# Nanobody edits against C-X-C motif chemokine 2

This site on C-X-C motif chemokine 2 posed a mixed chemical problem. An exposed strand offered backbone hydrogen bonds, the neighbouring helix offered hydrophobic side chains, and lysines lay along both. All structures and effects described here were computed by a predictive model, and no binding was measured.

Target sequence: MARATLSAAPSNPRLLRVALLLLLLVAASRRAAGAPLATELRCQCLQTLQGIHLKNIQSVKVKSPGPHCAQTEVIATLKNGQKACLNPASPMVKKIIEKMLKNGKSN

Starting nanobody: QVQLVESGGGSVQAGGSLRLSCAASGSISSFRLLAWFRQAPGKGREGVAVIFGSPFYSDAVKGRFTISQDNAKNTLYLQMNSLKPEDTAMYYCAAIASDTEFYVDDLESSMDYWGQGTQVTVSS

Folding the sequences together gives this model.
């Protein structure tokens, strides 16, 4: 009873299937834990809109870098209810803050 | 609950200087926006200076006032130089929390936290 049959490489198909199942479970767990949406593993702002007038901006939300996105994101809500991403480095963000300070004029 | 407490107000002659301090009970570095406002007698409350990544100033104070923060001391500052009688007001420290959306047309209403104010009086 001393027969050893060796194949090239570790080719145990049951062990390979278990390993593949474990990889699939890990991938599924990461997908479920990573985001309720596919975009949670990446930035919300995929592009910035052009031609936005300062007068049409109602509000701004700034999202700090975090697990979902390594970049600062600036999301404007326009007065018509649409959302638009602004480039954080653009002069538009500075203009928004400056306008807010000018609108605080006294009588 | 975050508390903001101003200090450093007082009376000074025109051309003088004062430094206002605003001590925060929470981490000042966690705020989205830090600001100083002022309210002169018989007038509405107006924005004076803001930190939002970098400092910003109203036209009335630009070149004379400097806003800064010291995260280690958990304190917001307003250095006021070349003071004028028109600078006489109650000065308020204010902040927007990190997750708060703020409104372009009404900075004052966007603030989540306010201090009680410190009086600055500039005599001619």

Numbering runs sequentially along each chain and follows no antibody scheme. Each step was compared with the parent sequence, meaning the best design up to that point.

## D106N

Model output for D106N indicated unaltered binding. Neither the binder's CDR3 aspartate nor its neutral replacement made a lasting contact, and the edit was not kept.

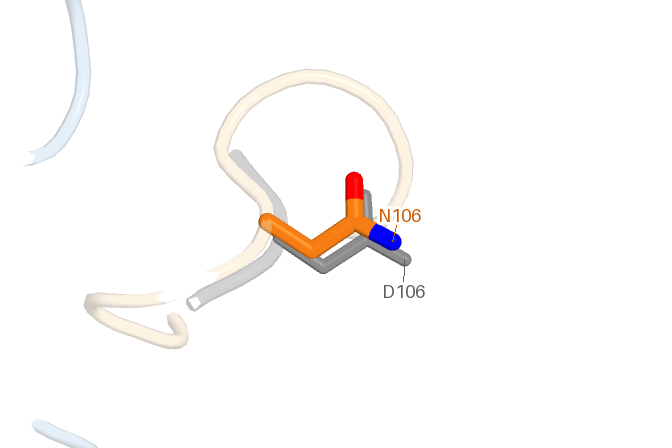
D106N, with no target residue close enough to draw; close-ups show the old side chain in gray, the new in orange and target residues in blue. Dashes in these pictures mark polar contacts in a single prediction; a bond that most other predictions lack is treated as absent in the text.

## Y103N

The Y103N variant was predicted to keep its affinity. In CDR3, the binder's Tyr103 had rested against target Gln58 and Ser59, which asparagine only grazed. Binder Phe56 and Val104 picked up contacts, and the ring appeared dispensable. The parent sequence stayed.

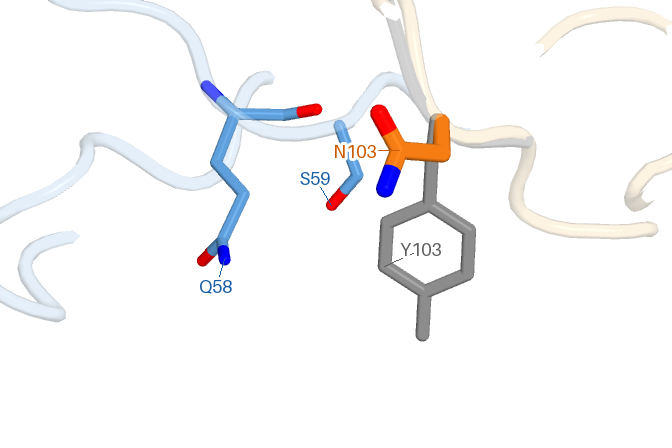
Y103N beside target Gln58 and Ser59.

## F56R, Y103H and D105Q

Following F56R, Y103H and D105Q, the binder was expected to bind far less tightly. No reliable pose emerged. Previously, its CDR2 Phe56 had covered target Lys94 and Ile97, Tyr103 had met the strand, and CDR3 Asp105 had formed a salt bridge with target Lys79. Arginine beside a lysine may have been unfavorable, but the edits could not be separated, and all were dropped.

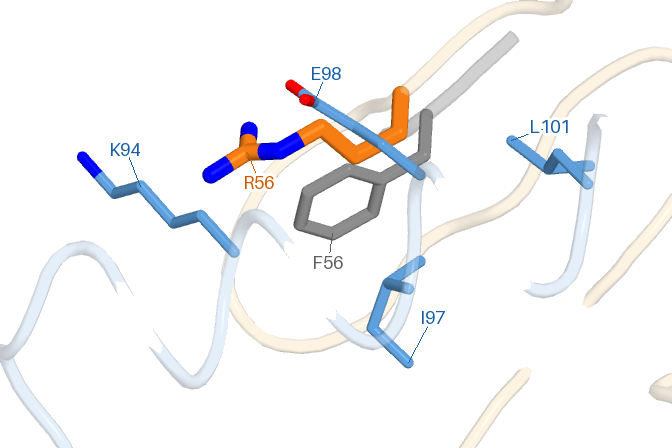
F56R with target Lys94, Ile97, Glu98 and Leu101.

## D59Q

Our model estimated that D59Q did not change binding. The binder's CDR2 Asp59 only brushed target Lys102, and glutamine found no stable partner, so the charge seemed to matter little. Aspartate remained.

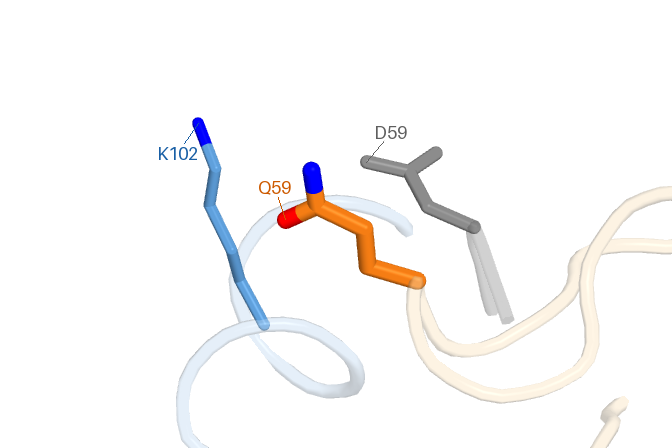
D59Q near target Lys102.

## F52I

Model output for F52I indicated impaired binding, and the edit was discarded. The binder's CDR2 Phe52 had bridged target Val62 on the strand and Val93 and Ile97 on the helix. Isoleucine gave no dependable pose, perhaps because it was too short to span that surface.

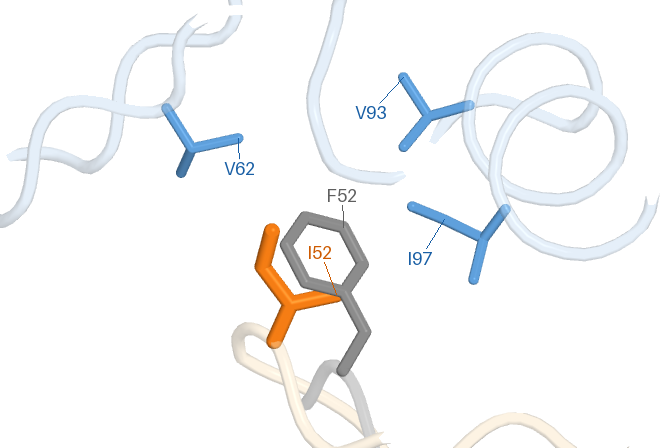
F52I with target Val62, Val93 and Ile97.

## F102Y

The F102Y variant lost predicted affinity. The binder's CDR3 Phe102 had paired its backbone with target Val60 and laid its ring against Val60, Val62 and Met100. The variant could not be placed confidently and was dropped; the added hydroxyl probably suited this nonpolar spot poorly.

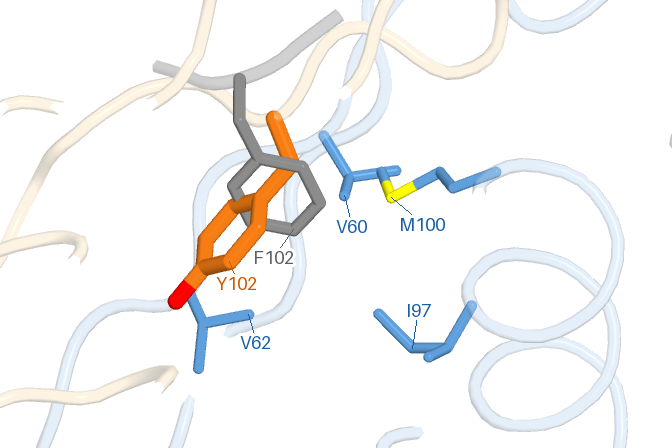
F102Y with target Val60, Val62, Ile97 and Met100.

## R32E, Y103E and D105P

Following R32E, Y103E and D105P, the binder was predicted to bind less tightly. Its CDR1 Arg32 had hydrogen-bonded to target Ser64 and the Val62 backbone, while Tyr103 and Asp105 held the strand and target Lys79, respectively. With the new pose uncertain, no single edit could be blamed. None was kept.

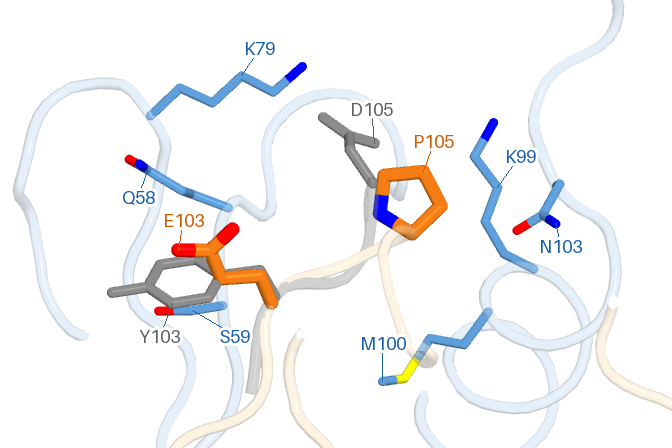
D105P and Y103E near target Gln58, Ser59 and Lys79.

## F102I

Our model estimated that F102I boosted binding. The binder's Ile102 retained the backbone bond to target Val60 and the packing against Val60 and Met100, though it no longer reached Val62. Binder Asp105 also lost its salt bridge to target Lys79, so the contacts alone did not explain the gain. Isoleucine's branched side chain favors strand geometry, which may have helped. This became the parent sequence.

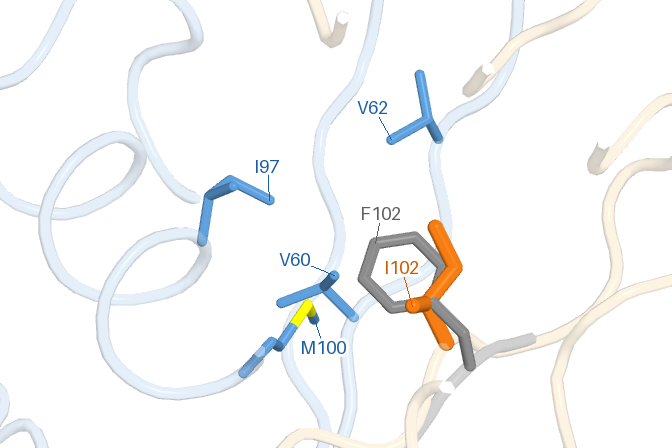
F102I with target Val60, Val62, Ile97 and Met100.

## F52Y

Model output for F52Y indicated unaltered binding. The binder's Tyr52 stayed against target Val93 and Ile97 but left Val62, while other helix contacts came and went. The position evidently tolerated a hydroxyl on its ring. The parent sequence was unchanged.

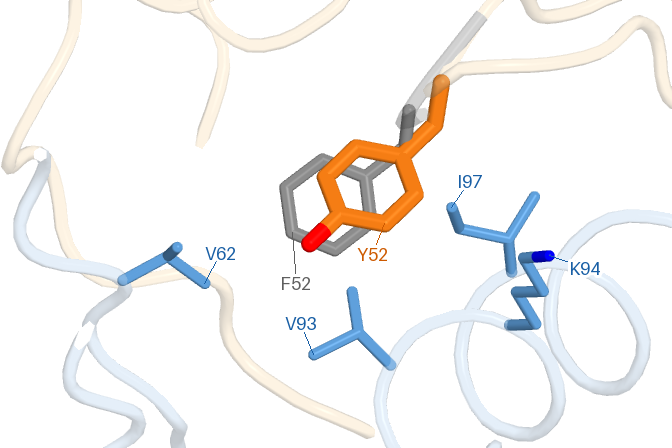
F52Y with target Val62, Val93, Lys94 and Ile97.

## F52R, D59S and E101S

The variant with F52R, D59S and E101S lost much of its predicted affinity and was rejected. It had no credible pose. The edits replaced the binder's Phe52 ring with a charge, changed the unengaged Asp59, and shortened CDR3 Glu101, which had hydrogen-bonded to target Ser59 and Thr77. Charge on the hydrophobic patch was a plausible cause, but was not tested alone.

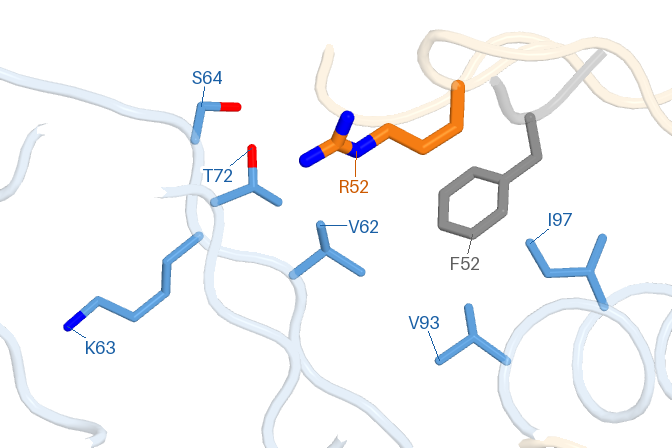
F52R with target Val62, Val93, Ile97 and nearby residues.

## L107F

Following L107F, the binder was expected to bind as tightly as the parent sequence. At this CDR3 position, both leucine and phenylalanine leaned on target Met100. The larger side chain found no new partner, and leucine stayed.

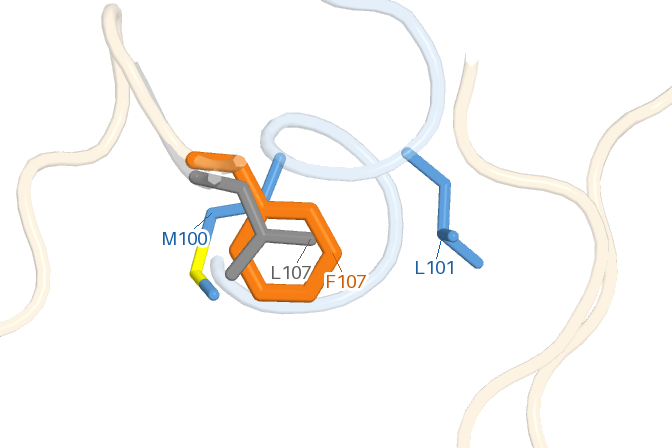
L107F beside target Met100 and Leu101.

## D99Y

Our model estimated that D99Y diminished binding. The binder's CDR3 Asp99 had lightly touched target Lys61, Val62 and Lys63; tyrosine only skimmed Lys61 and Val62, and binder Tyr103 slipped off target Gln58. Losing a negative charge near lysines may have been the cost. Aspartate was retained.

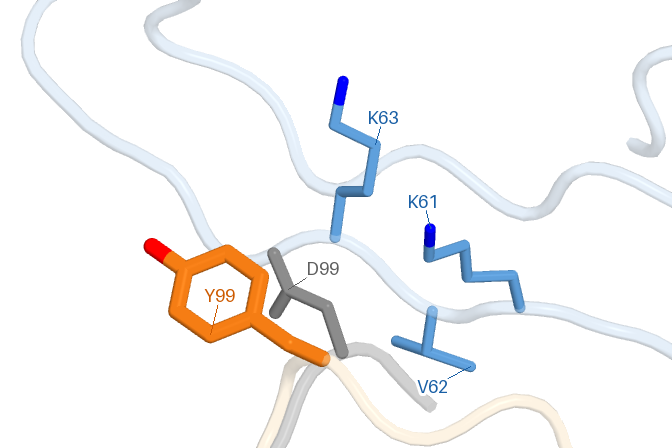
D99Y with target Lys61, Val62 and Lys63.

## F56L

Model output for F56L indicated impaired binding. The binder's Leu56 kept target Ile97 but exchanged Lys94 for Glu98, and binder Phe52 lost target Val62 amid other shifts. A flat ring probably covered the lysine's hydrocarbon stem better. The edit was dropped.

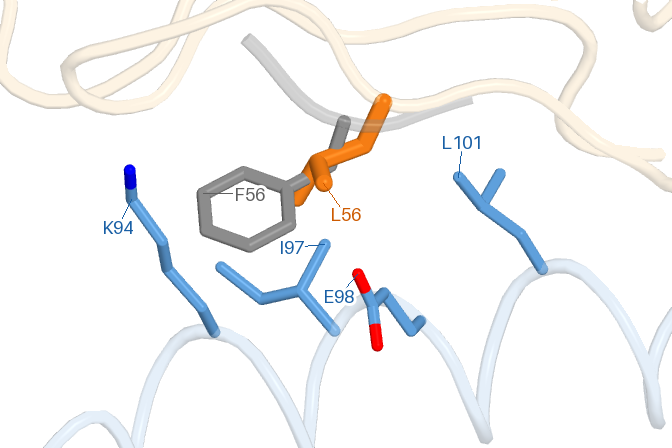
F56L with target Lys94, Ile97, Glu98 and Leu101.

## E101Q, I102L and E108D

The variant with E101Q, I102L and E108D lost predicted affinity and was set aside. In CDR3, the binder's Gln101 still hydrogen-bonded to target Ser59 but not Thr77. Its Leu102 kept the backbone bond to target Val60 and touched Met100, but stopped packing against Val60. Binder Asp108 added target Ser106 to the existing Lys105 contact. A looser grip on the strand could explain the result, though no edit was isolated.

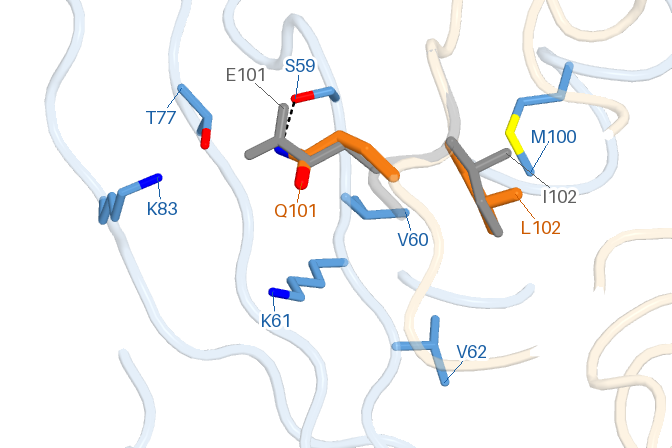
I102L and E101Q with target Ser59, Val60, Thr77, Met100 and their neighbours.

## F52Y, G53R and D106N

Following F52Y, G53R and D106N, the binder was predicted to bind more tightly, and this became the parent sequence. Its Tyr52 again met target Val93 and Ile97 without Val62. In CDR2, Arg53 reached loosely toward target Thr72 and Pro88 where glycine had made no regular contact, while binder Asn106 gave up a faint touch on target Lys105. Helix contacts also rearranged.

F52Y and D106N had each been neutral alone, the latter on the starting design. G53R was never tried alone, so the gain could have come from it or from the combination.

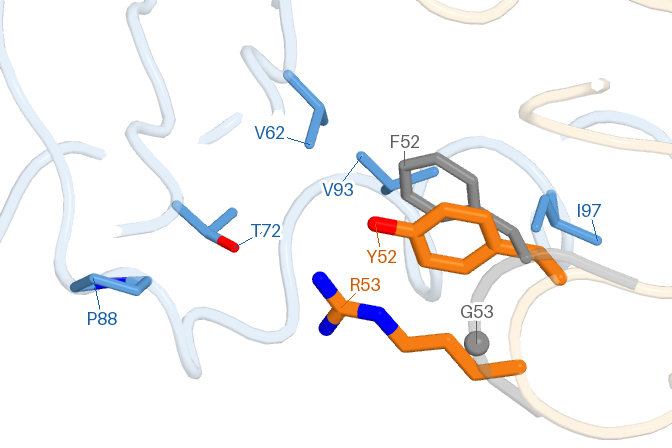
F52Y and G53R with target Val62, Thr72, Pro88, Val93 and Ile97.

## R32V

Our model estimated that R32V boosted binding, and the edit was carried forward. The binder's Val32 kept arginine's packing against target Val62 but lost its hydrogen bonds. Binder Tyr52 regained target Val62 and hydrogen-bonded to the Pro88 backbone, while Arg53 settled against Pro88, although some helix contacts disappeared. The small, uncharged side chain may have let CDR2 seat more closely.

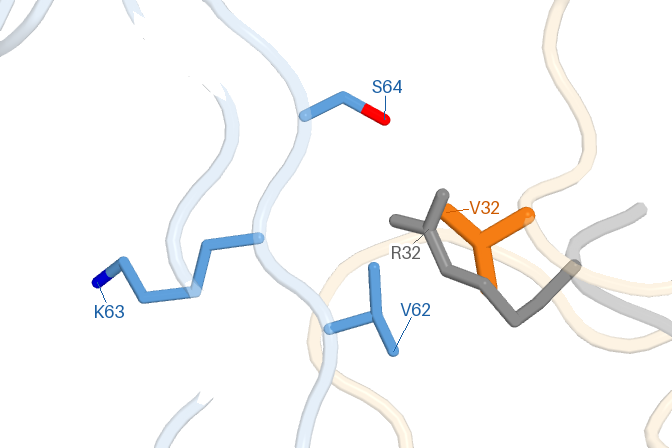
R32V with target Val62, Lys63 and Ser64.

## Y103P

Model output for Y103P indicated unaltered binding. Proline only grazed target Gln58 and Ser59, where tyrosine had packed. Binder Glu101 lost a salt bridge to target Lys61, and binder Ile102 its packing against Val60, without evident cost. Like Y103N, this suggested a permissive position. Tyrosine stayed.

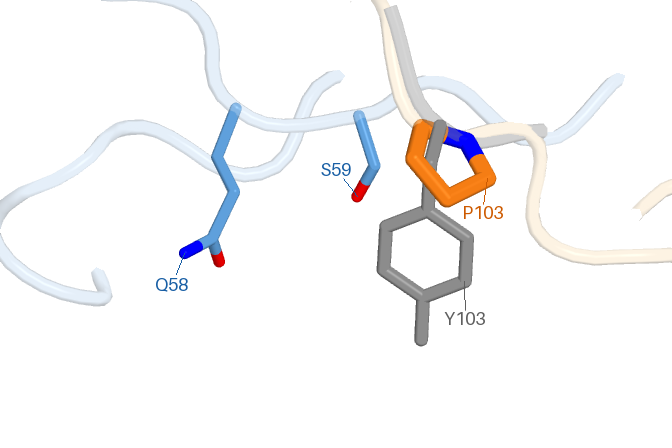
Y103P beside target Gln58 and Ser59.

## I102P

The I102P variant suffered a large loss of predicted affinity and was rejected. No trustworthy pose remained. The binder's Ile102 had shared a backbone hydrogen bond with target Val60, and proline, lacking an amide hydrogen, probably disrupted that strand pairing.

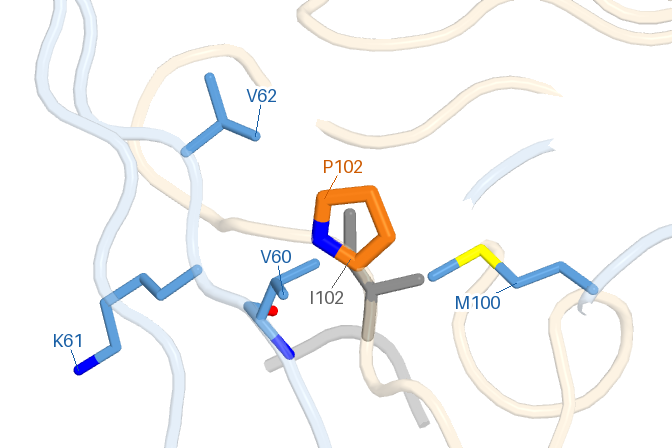
I102P laid onto the earlier design's pose, with target Val60, Lys61, Val62 and Met100.

## The final design

The best design carried R32V, F52Y, G53R, F102I and D106N. It was predicted to bind far better than the starting nanobody, with a confidently modelled interface.

Final nanobody: QVQLVESGGGSVQAGGSLRLSCAASGSISSFVLLAWFRQAPGKGREGVAVIYRSPFYSDAVKGRFTISQDNAKNTLYLQMNSLKPEDTAMYYCAAIASDTEIYVDNLESSMDYWGQGTQVTVSS

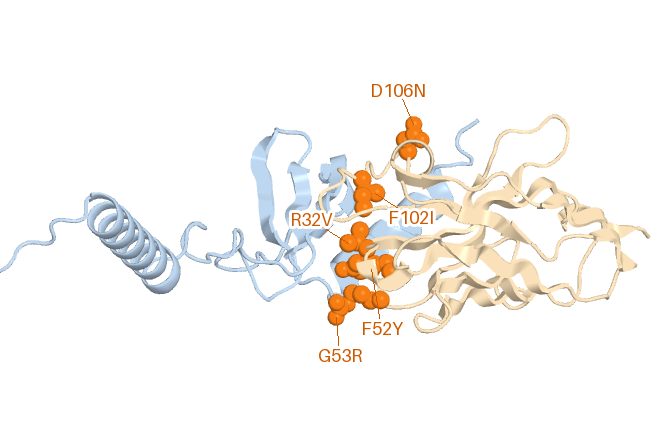
The final complex, with the target pale blue, the binder pale orange and side chains that differ from the start as orange spheres.

## What the target wanted from a binder

The predictions favored a CDR3 paired with the target strand, with the backbones of binder Asp99, Ile102 and Val104 bonded to target Val62, Val60 and Gln58, respectively. Isoleucine did best at binder position 102, where tyrosine and especially proline were to be avoided. Acidic binder residues at 99 and 101 complemented target Lys63 and Lys61.

Against the helix, the predictions favored aromatic rings at binder positions 52 and 56 over the smaller aliphatic replacements tried, with binder Val50, Val104 and Leu107 completing the hydrophobic cover of target Ile97, Met100 and Leu101. Valine was preferred to arginine at binder position 32, and binder Arg53 fitted against target Pro88 and Ala89. Combinations placing arginine at binder position 52 or 56 fared very poorly, while binder positions 59, 103, 106 and 107 tolerated the single edits tried.